# A nanobody against UPF0250 protein D6694_13415

The target was UPF0250 protein D6694_13415, from Gammaproteobacteria.

Target sequence: MTSEELLQFPCDFPLRIMGVACPELLDDVMSTIQKHAPGDYQPQVHASAKGNYHAIRVTIRATSREQLDALYHELVSLKHVKVVL

Starting nanobody, numbered sequentially along the chain: QVQLVESGGGLVQVGGSLRLSCVVSGSVSNVPSMGWYRQAPGKRREMVADIYLFGTIKYAGSVKGRFTISRDNAKKTSYLQMNNVKPEDTGVYYCRLLTREEYWGQGTQVTVSS

Folding the sequences together gives this model.
């Protein structure tokens, strides 16, 4: 795997999450991130041009491939999340 | 539309090898989990192997050491290398893609003959 072969842990890993614009989105995303990567975060939230979607940007401290895979798996399963980059 | 196309199934002798492939087509941005499941007649569908985006792999105990899963993220493809096959490996093998939604292929028959 090309991108995963370049990862050296621990590292700062930027996450971008897009989802339905609703009050629960940020809370669900950050709760999931805290479960896998506890820390103090200041996520950046941006609305789409029509306001139907929010983009969340947050950088986490990634410590292993297993942590990242577990986090990604849970994020994509969240009710309001559409894309995790 | 997301479509999964399995290939590589067929007849194989006990102790032989077979390689299954699953190609994902359609509009999907990322795929956290790709996997292979199988179903023998009269039994429930069971997990065989899962591979995750960053390379975490899980196997069913019954295939560990004999089967190898891999993925090529650029080609949106997963592979299942089946070695030292046994009669109990007979069944329909399904490719599984887990994103926000769960997608399944139509399945490919693997038959292990003595």
């Amino acid at each position: 795997m090309t991108s995963e072969e370049l990862l050296q842990f621990p590292c700062d890993f930027p996450l971008r999450i897009m989802g339905v614009a609703c009050p629960e989105l940020l809370d669900d995303v950050m709760s999931t991130i805290q479960k896998h990567a506890p820390g103090d975060y200041q996520p950046q939230v941006h609305a789409s041009a029509k306001g139907n979607y929010h983009a969340i940007r947050v950088t986490i401290r990634a410590t292993s491939r297993e942590q990242l895979d577990a986090l990604y798996h849970e994020l994509v399963s969240l009710k309001h999340v559409k894309v995790v980059l | 539309q997301v479509q999964l196309v399995e290939s590589g199934g067929g007849l194989v002798q006990v102790g032989g090898s077979l390689r299954l492939s699953c190609v994902v087509s359609g509009s999907v941005s990322n795929v956290p989990s790709m996997g292979w499941y199988r179903q023998a007649p009269g039994k429930r569908r069971e997990m065989v192997a899962d591979i995750y985006l960053f390379g975490t792999i899980k196997y069913a105990g019954s295939v560990k050491g004999r089967f190898t899963i891999s993925r090529d993220n650029a080609k949106k493809t997963s592979y299942l290398q089946m070695n030292n096959v046994k009669p109990e490996d007979t069944g329909v093998y399904y490719c599984r893609l887990l994103t926000r939604e769960e997608y399944w292929g139509q399945g490919t028959q693997v038959t292990v003959s003595s």

All structures and binding effects described here were computed, and only experiments could confirm them.

## CDR1 and CDR2 around target D69

The first candidate carried S29F and L53N. In the nanobody's CDR1, S29 had no steady contact with the target, while L53 in CDR2 lay against target Y72 and made a backbone hydrogen bond to D69. The modelled interaction was essentially unchanged, so the starting design remained the template for further mutations. F29 reached target V83 and L85, and N53 kept the leucine's contacts. The contacts did not explain why the added packing brought no net benefit.

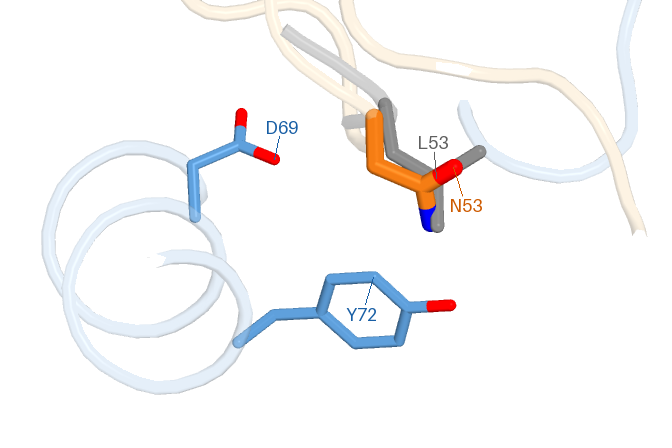
L53N beside target D69 and Y72, with the old side chain in gray, the new one in orange and target residues in blue. Only one of the repeated predictions is pictured each time, with dashes for its possible hydrogen bonds; the description keeps to bonds found in a majority of the models.

Next came S33Q with T56L. S33 in CDR1 made no lasting contact, but T56 in CDR2 rested on target D69 and hydrogen-bonded to it through both backbone and side chain. The result was a large predicted loss, and no reliable pose emerged. Leucine has no hydroxyl to offer a carboxylate, which may have been the cause, although Q33 could also have contributed.

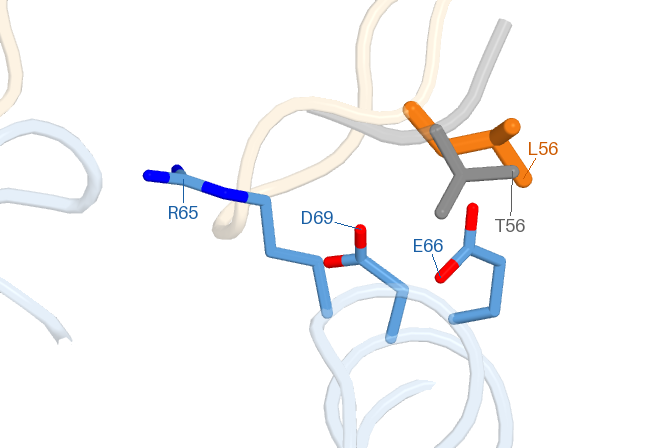
T56L with target R65, E66 and D69.

L53R and G55R placed two positive charges in CDR2. Both original residues made backbone hydrogen bonds to target D69, and L53 also touched Y72. This candidate was a better predicted binder and became the template. R53 kept the old contacts and added a salt bridge to target E4. R55 kept its backbone bond, lay along target E5 and formed a salt bridge with it, while the nanobody's F54 gained contact with E4. Long, basic side chains probably suited these helical glutamates, though the credit could not be divided between the mutations.

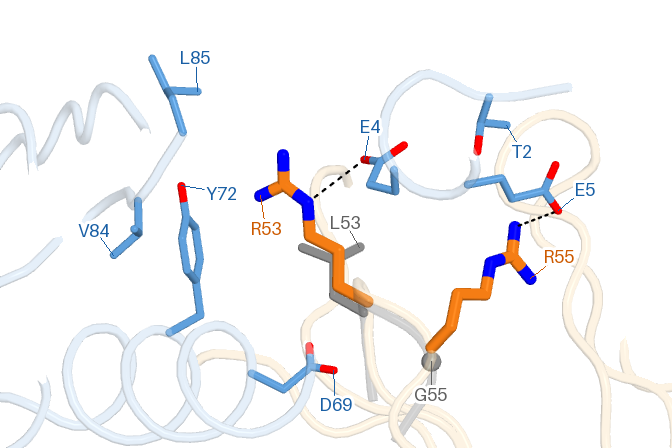
L53R and G55R among target residues including E4, E5, D69 and Y72.

## The aromatic residues of CDR2 and the CDR3 contact

F54W was combined with R100Y. F54 nestled among target E4, L7, F13, L68, D69 and Y72, with backbone hydrogen bonds to R65 and D69. R100 in CDR3 donated hydrogen bonds to the backbone of target K79 and V81, close to the like charge of K82. The modelled interaction became much weaker, and the nanobody could not be placed with confidence. Tryptophan may have been too bulky for the site, or tyrosine unable to replace arginine's bonds.

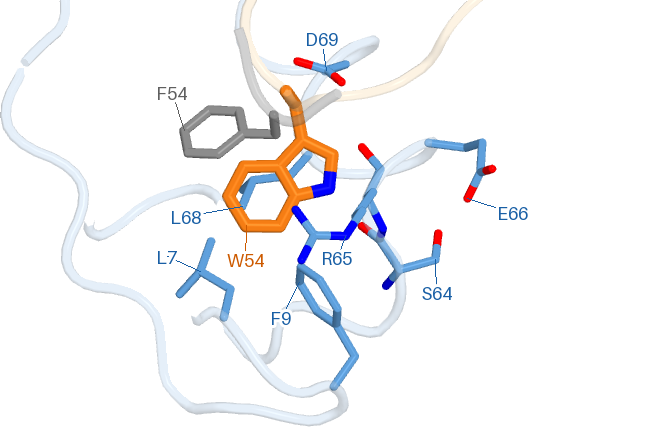
F54W, laid onto the template's pose, near target L7, F9, R65, L68 and D69.

Another candidate paired N30F with Y52E. N30 in CDR1 only grazed target V84 and L85, whereas Y52 in CDR2 leaned on D69 and H73. It was a far poorer predicted binder, with no dependable binding geometry. A glutamate at 52 would have removed the ring and set a negative charge beside target D69, a plausible source of repulsion. The effect of F30 could not be separated from this.

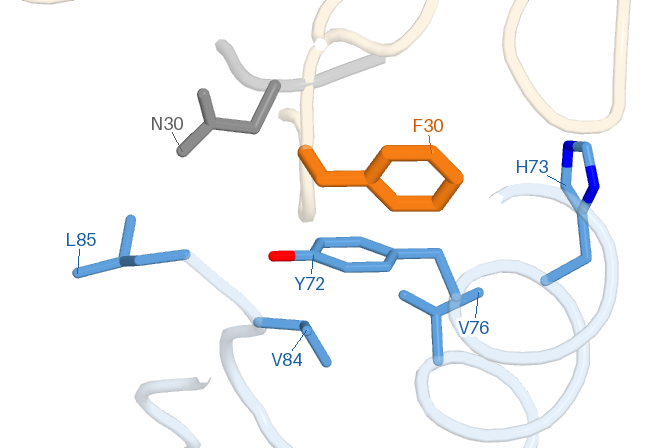
N30F with target Y72, H73, V76, V84 and L85.

Y52K and R100Y replaced both the ring lying on target D69 and H73 and the arginine bonded to the K79 and V81 backbone. A large predicted loss followed, and the pose was uncertain. Lysine's charge should have complemented D69, so the missing ring or the change at 100 seemed a likelier explanation.

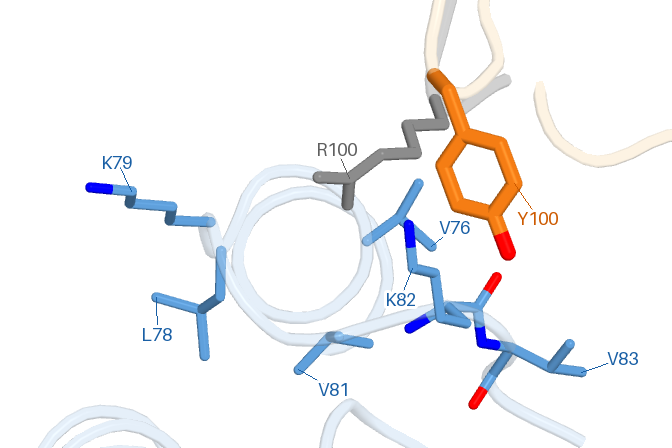
R100Y, laid onto the template's pose, beside target V76, L78, K79, V81, K82 and V83.

F54T, tested alone, changed the residue seated among target L7, F13, L68 and Y72. The modelled interaction weakened sharply and no convincing complex was found. Because the backbone groups that bonded to target R65 and D69 were still present, the side chain appeared essential. Small, polar threonine probably left much of this hydrophobic site unfilled.

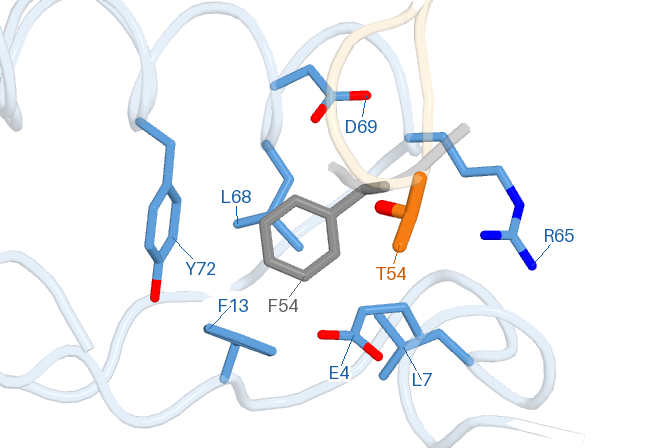
F54T, superimposed on the template's pose, with target E4, L7, F13, R65, L68, D69 and Y72.

R53F and F54K shifted the aromatic ring one place along CDR2. In the template, R53 paired with target E4 and touched Y72, while F54 occupied the site beside L7, F13 and L68. This was a much poorer predicted binder, lacking a trustworthy pose. F53 could not form the salt bridge, and K54 would have put a charge in largely nonpolar surroundings. Either could have mattered.

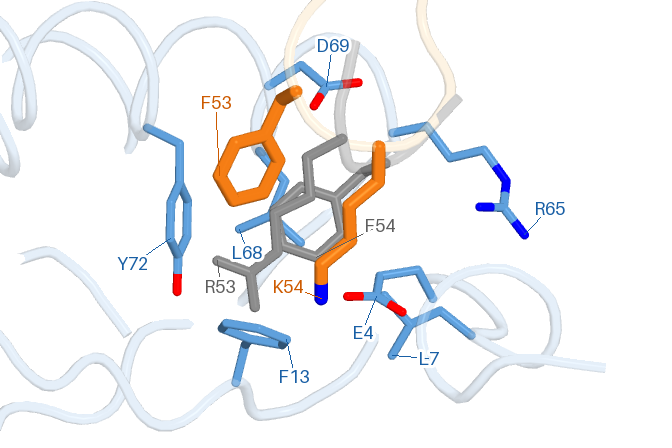
F54K and R53F, laid onto the template's pose, among target residues including E4, L7, F13, L68 and Y72.

R53I with R100W exchanged two arginines for hydrophobic residues. R53 had supplied the salt bridge to target E4, and R100 the bonds to the K79 and V81 backbone. The predicted loss was again large, with no settled placement on the target. Since the starting design had docked with leucine at 53, a nonpolar residue there seemed an incomplete explanation, which cast suspicion on W100.

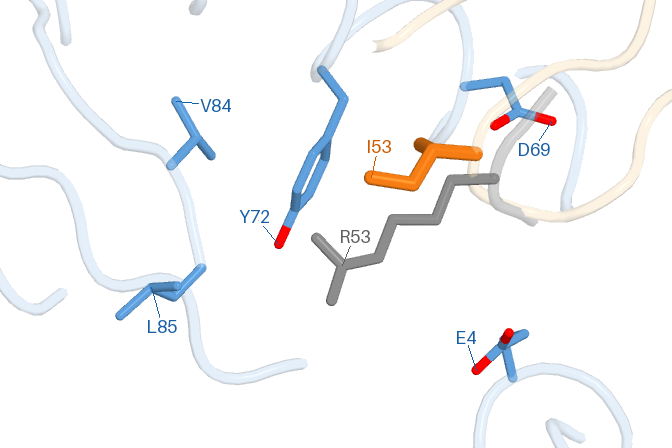
R53I with target E4, D69, Y72, V84 and L85.

The single mutation F54M put a flexible hydrophobic chain in place of the ring that contacted target L7, F13, L68 and Y72. The modelled interaction was far weaker, and the pose could not be established. Hydrophobicity alone was apparently insufficient, and the site seemed to need phenylalanine's flat, rigid shape.

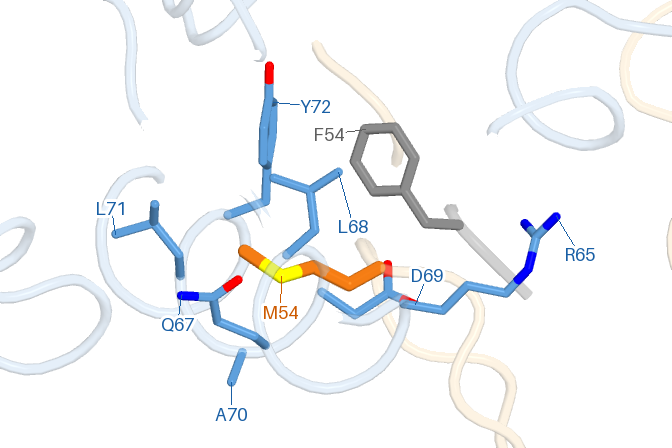
F54M, overlaid on the template's pose, near target R65, L68, D69, L71 and Y72.

F54I was then joined with R55T, altering the same ring and the arginine paired with target E5. The candidate was a far poorer predicted binder and gave no credible pose. Branched isoleucine probably fitted poorly where the ring had been, in line with the other substitutions at 54, but threonine also gave up the salt bridge.

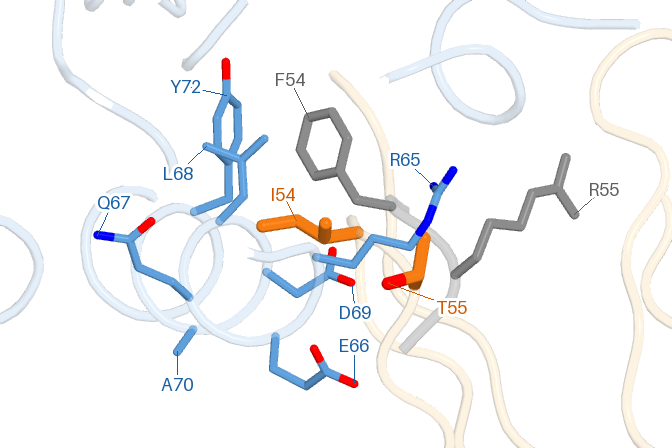
F54I and R55T, laid onto the template's pose, near target R65, E66, L68, D69 and Y72.

R100M, by itself, replaced the CDR3 residue that bonded to the backbone of target K79 and V81 and lay near K82. It brought a large predicted loss and left the binding mode unresolved. Methionine is long and would have avoided repulsion from K82, but its side chain cannot donate hydrogen bonds. A charged donor for the target's backbone carbonyls therefore seemed to matter more than that repulsion.

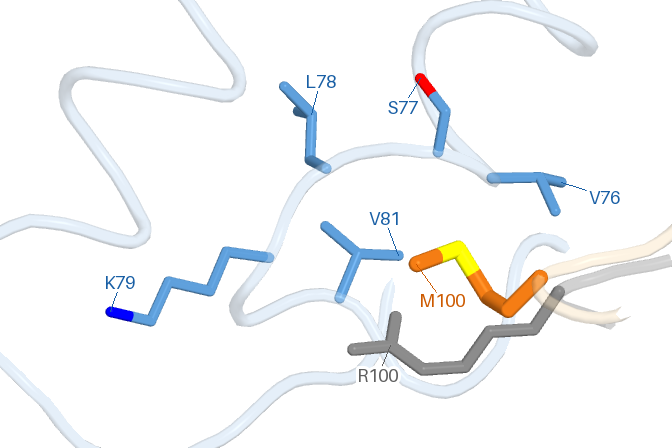
R100M, placed on the template's pose, beside target V76, S77, L78, K79 and V81.

Y52F and R53K were conservative mutations. Y52 rested against target D69 and H73, and R53 engaged E4, D69 and Y72. There was no clear predicted gain or loss, and the template stayed as it was. F52 and K53 reproduced the earlier contacts, suggesting that the tyrosine hydroxyl was dispensable and that either basic residue could pair with E4.

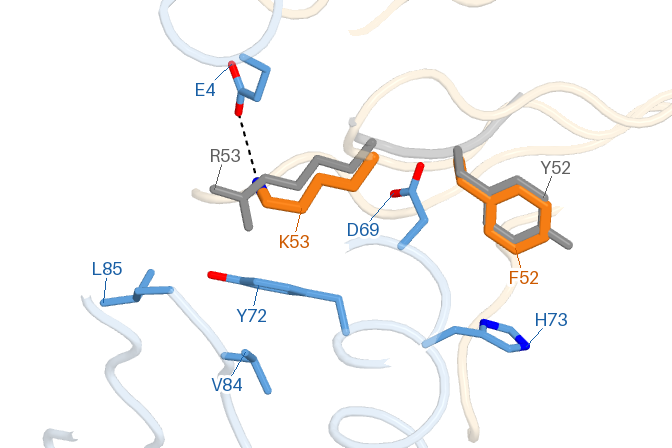
R53K and Y52F with target residues including E4, D69, Y72 and H73.

## The target surface from Y72 to V81

V31S was tried with R100K. V31 in CDR1 had no persistent target contact, while R100 bonded to the K79 and V81 backbone near K82. The modelled interaction got stronger, and both mutations passed into the template. K100 hydrogen-bonded to the backbone of target V76, L78 and V81, packed against V76, and was no longer close to K82. S31 made no steady contact, but the neighbouring P32 now touched target H73. Lysine's compact ammonium group probably fitted the carbonyls at the helix end better, although S31 may have helped indirectly through the shape of CDR1.

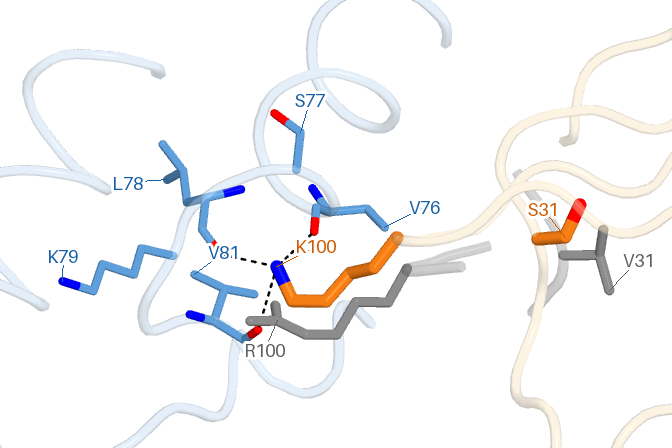
R100K, from the candidate also carrying V31S, with target V76, S77, L78, K79 and V81.

P32R came with R53V. P32 in CDR1 sat against target H73 and V76, and R53 contacted E4, D69 and Y72. The pair made a poorer predicted binder. R32 kept the proline's packing and added a hydrogen bond to the H73 backbone, but V53 retained only the backbone bond to D69, and the nanobody's L98 lost its contact with H73. The missing salt bridge and packing may have outweighed the new bond, though neither mutation was isolated.

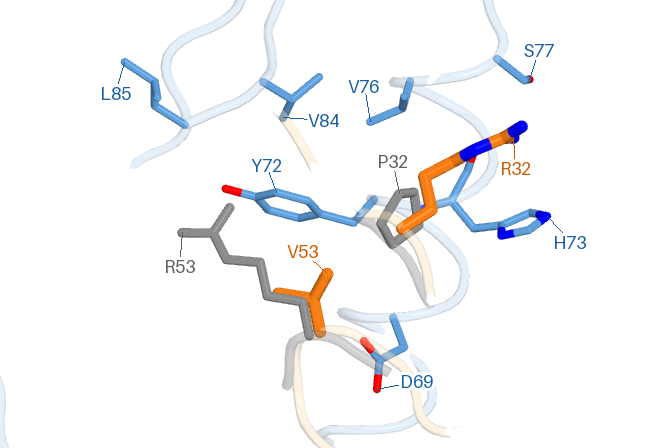
R53V and P32R among target residues including D69, Y72, H73 and V76.

P32V changed only the proline lying on target H73 and V76. It produced a large predicted gain and was carried forward. V32 kept those contacts and also reached Y72. The nanobody's N30 gained packing against target V76 and V83 and a hydrogen bond to the K82 backbone. Valine probably suited this helical face, and removing proline's backbone constraint may have let CDR1 settle closer to the neighbouring strand.

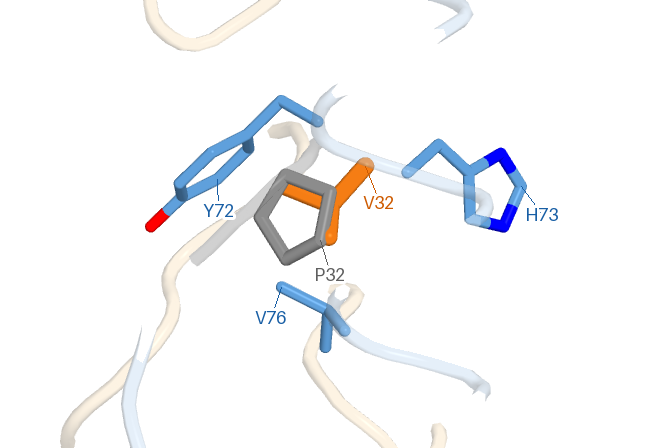
P32V against target Y72, H73 and V76.

## The interface as a whole

The P32V candidate was the best overall. It carried V31S, P32V, L53R, G55R and R100K, had a confidently modelled interface, and was a far better predicted binder than the starting nanobody.

Final sequence: QVQLVESGGGLVQVGGSLRLSCVVSGSVSNSVSMGWYRQAPGKRREMVADIYRFRTIKYAGSVKGRFTISRDNAKKTSYLQMNNVKPEDTGVYYCRLLTKEEYWGQGTQVTVSS

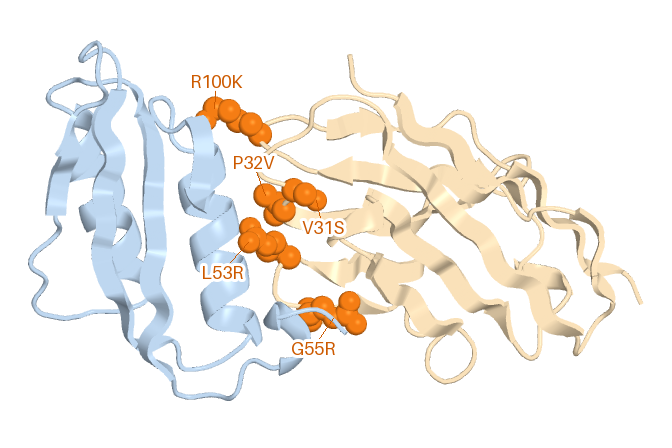
The final complex, with the target in pale blue, the nanobody in pale orange and side chains that differ from the start as orange spheres.

The predictions favored a CDR2 loop anchored by phenylalanine at 54, in the site formed by target L7, F13, L68 and Y72. Around it, they favored an aromatic ring at 52, threonine at 56 and backbone hydrogen bonds to target D69. Arginine or lysine at 53 and arginine at 55 complemented target E4 and E5.

Elsewhere, the preferred residues were a small hydrophobic valine at 32 against target Y72, H73 and V76, and lysine at 100 to bond with the backbone of V76, L78 and V81. Asparagine at 30 met the backbone of target K82 and V84, and leucine at 98 rested on H73.

The clearest changes to avoid, on these predictions, were replacing F54, even with hydrophobic methionine, and removing the basic hydrogen-bond donor at 100. Charged residues at 52, leucine at 56 and loss of the arginine salt bridges were also suspect, but that evidence came only from paired mutations.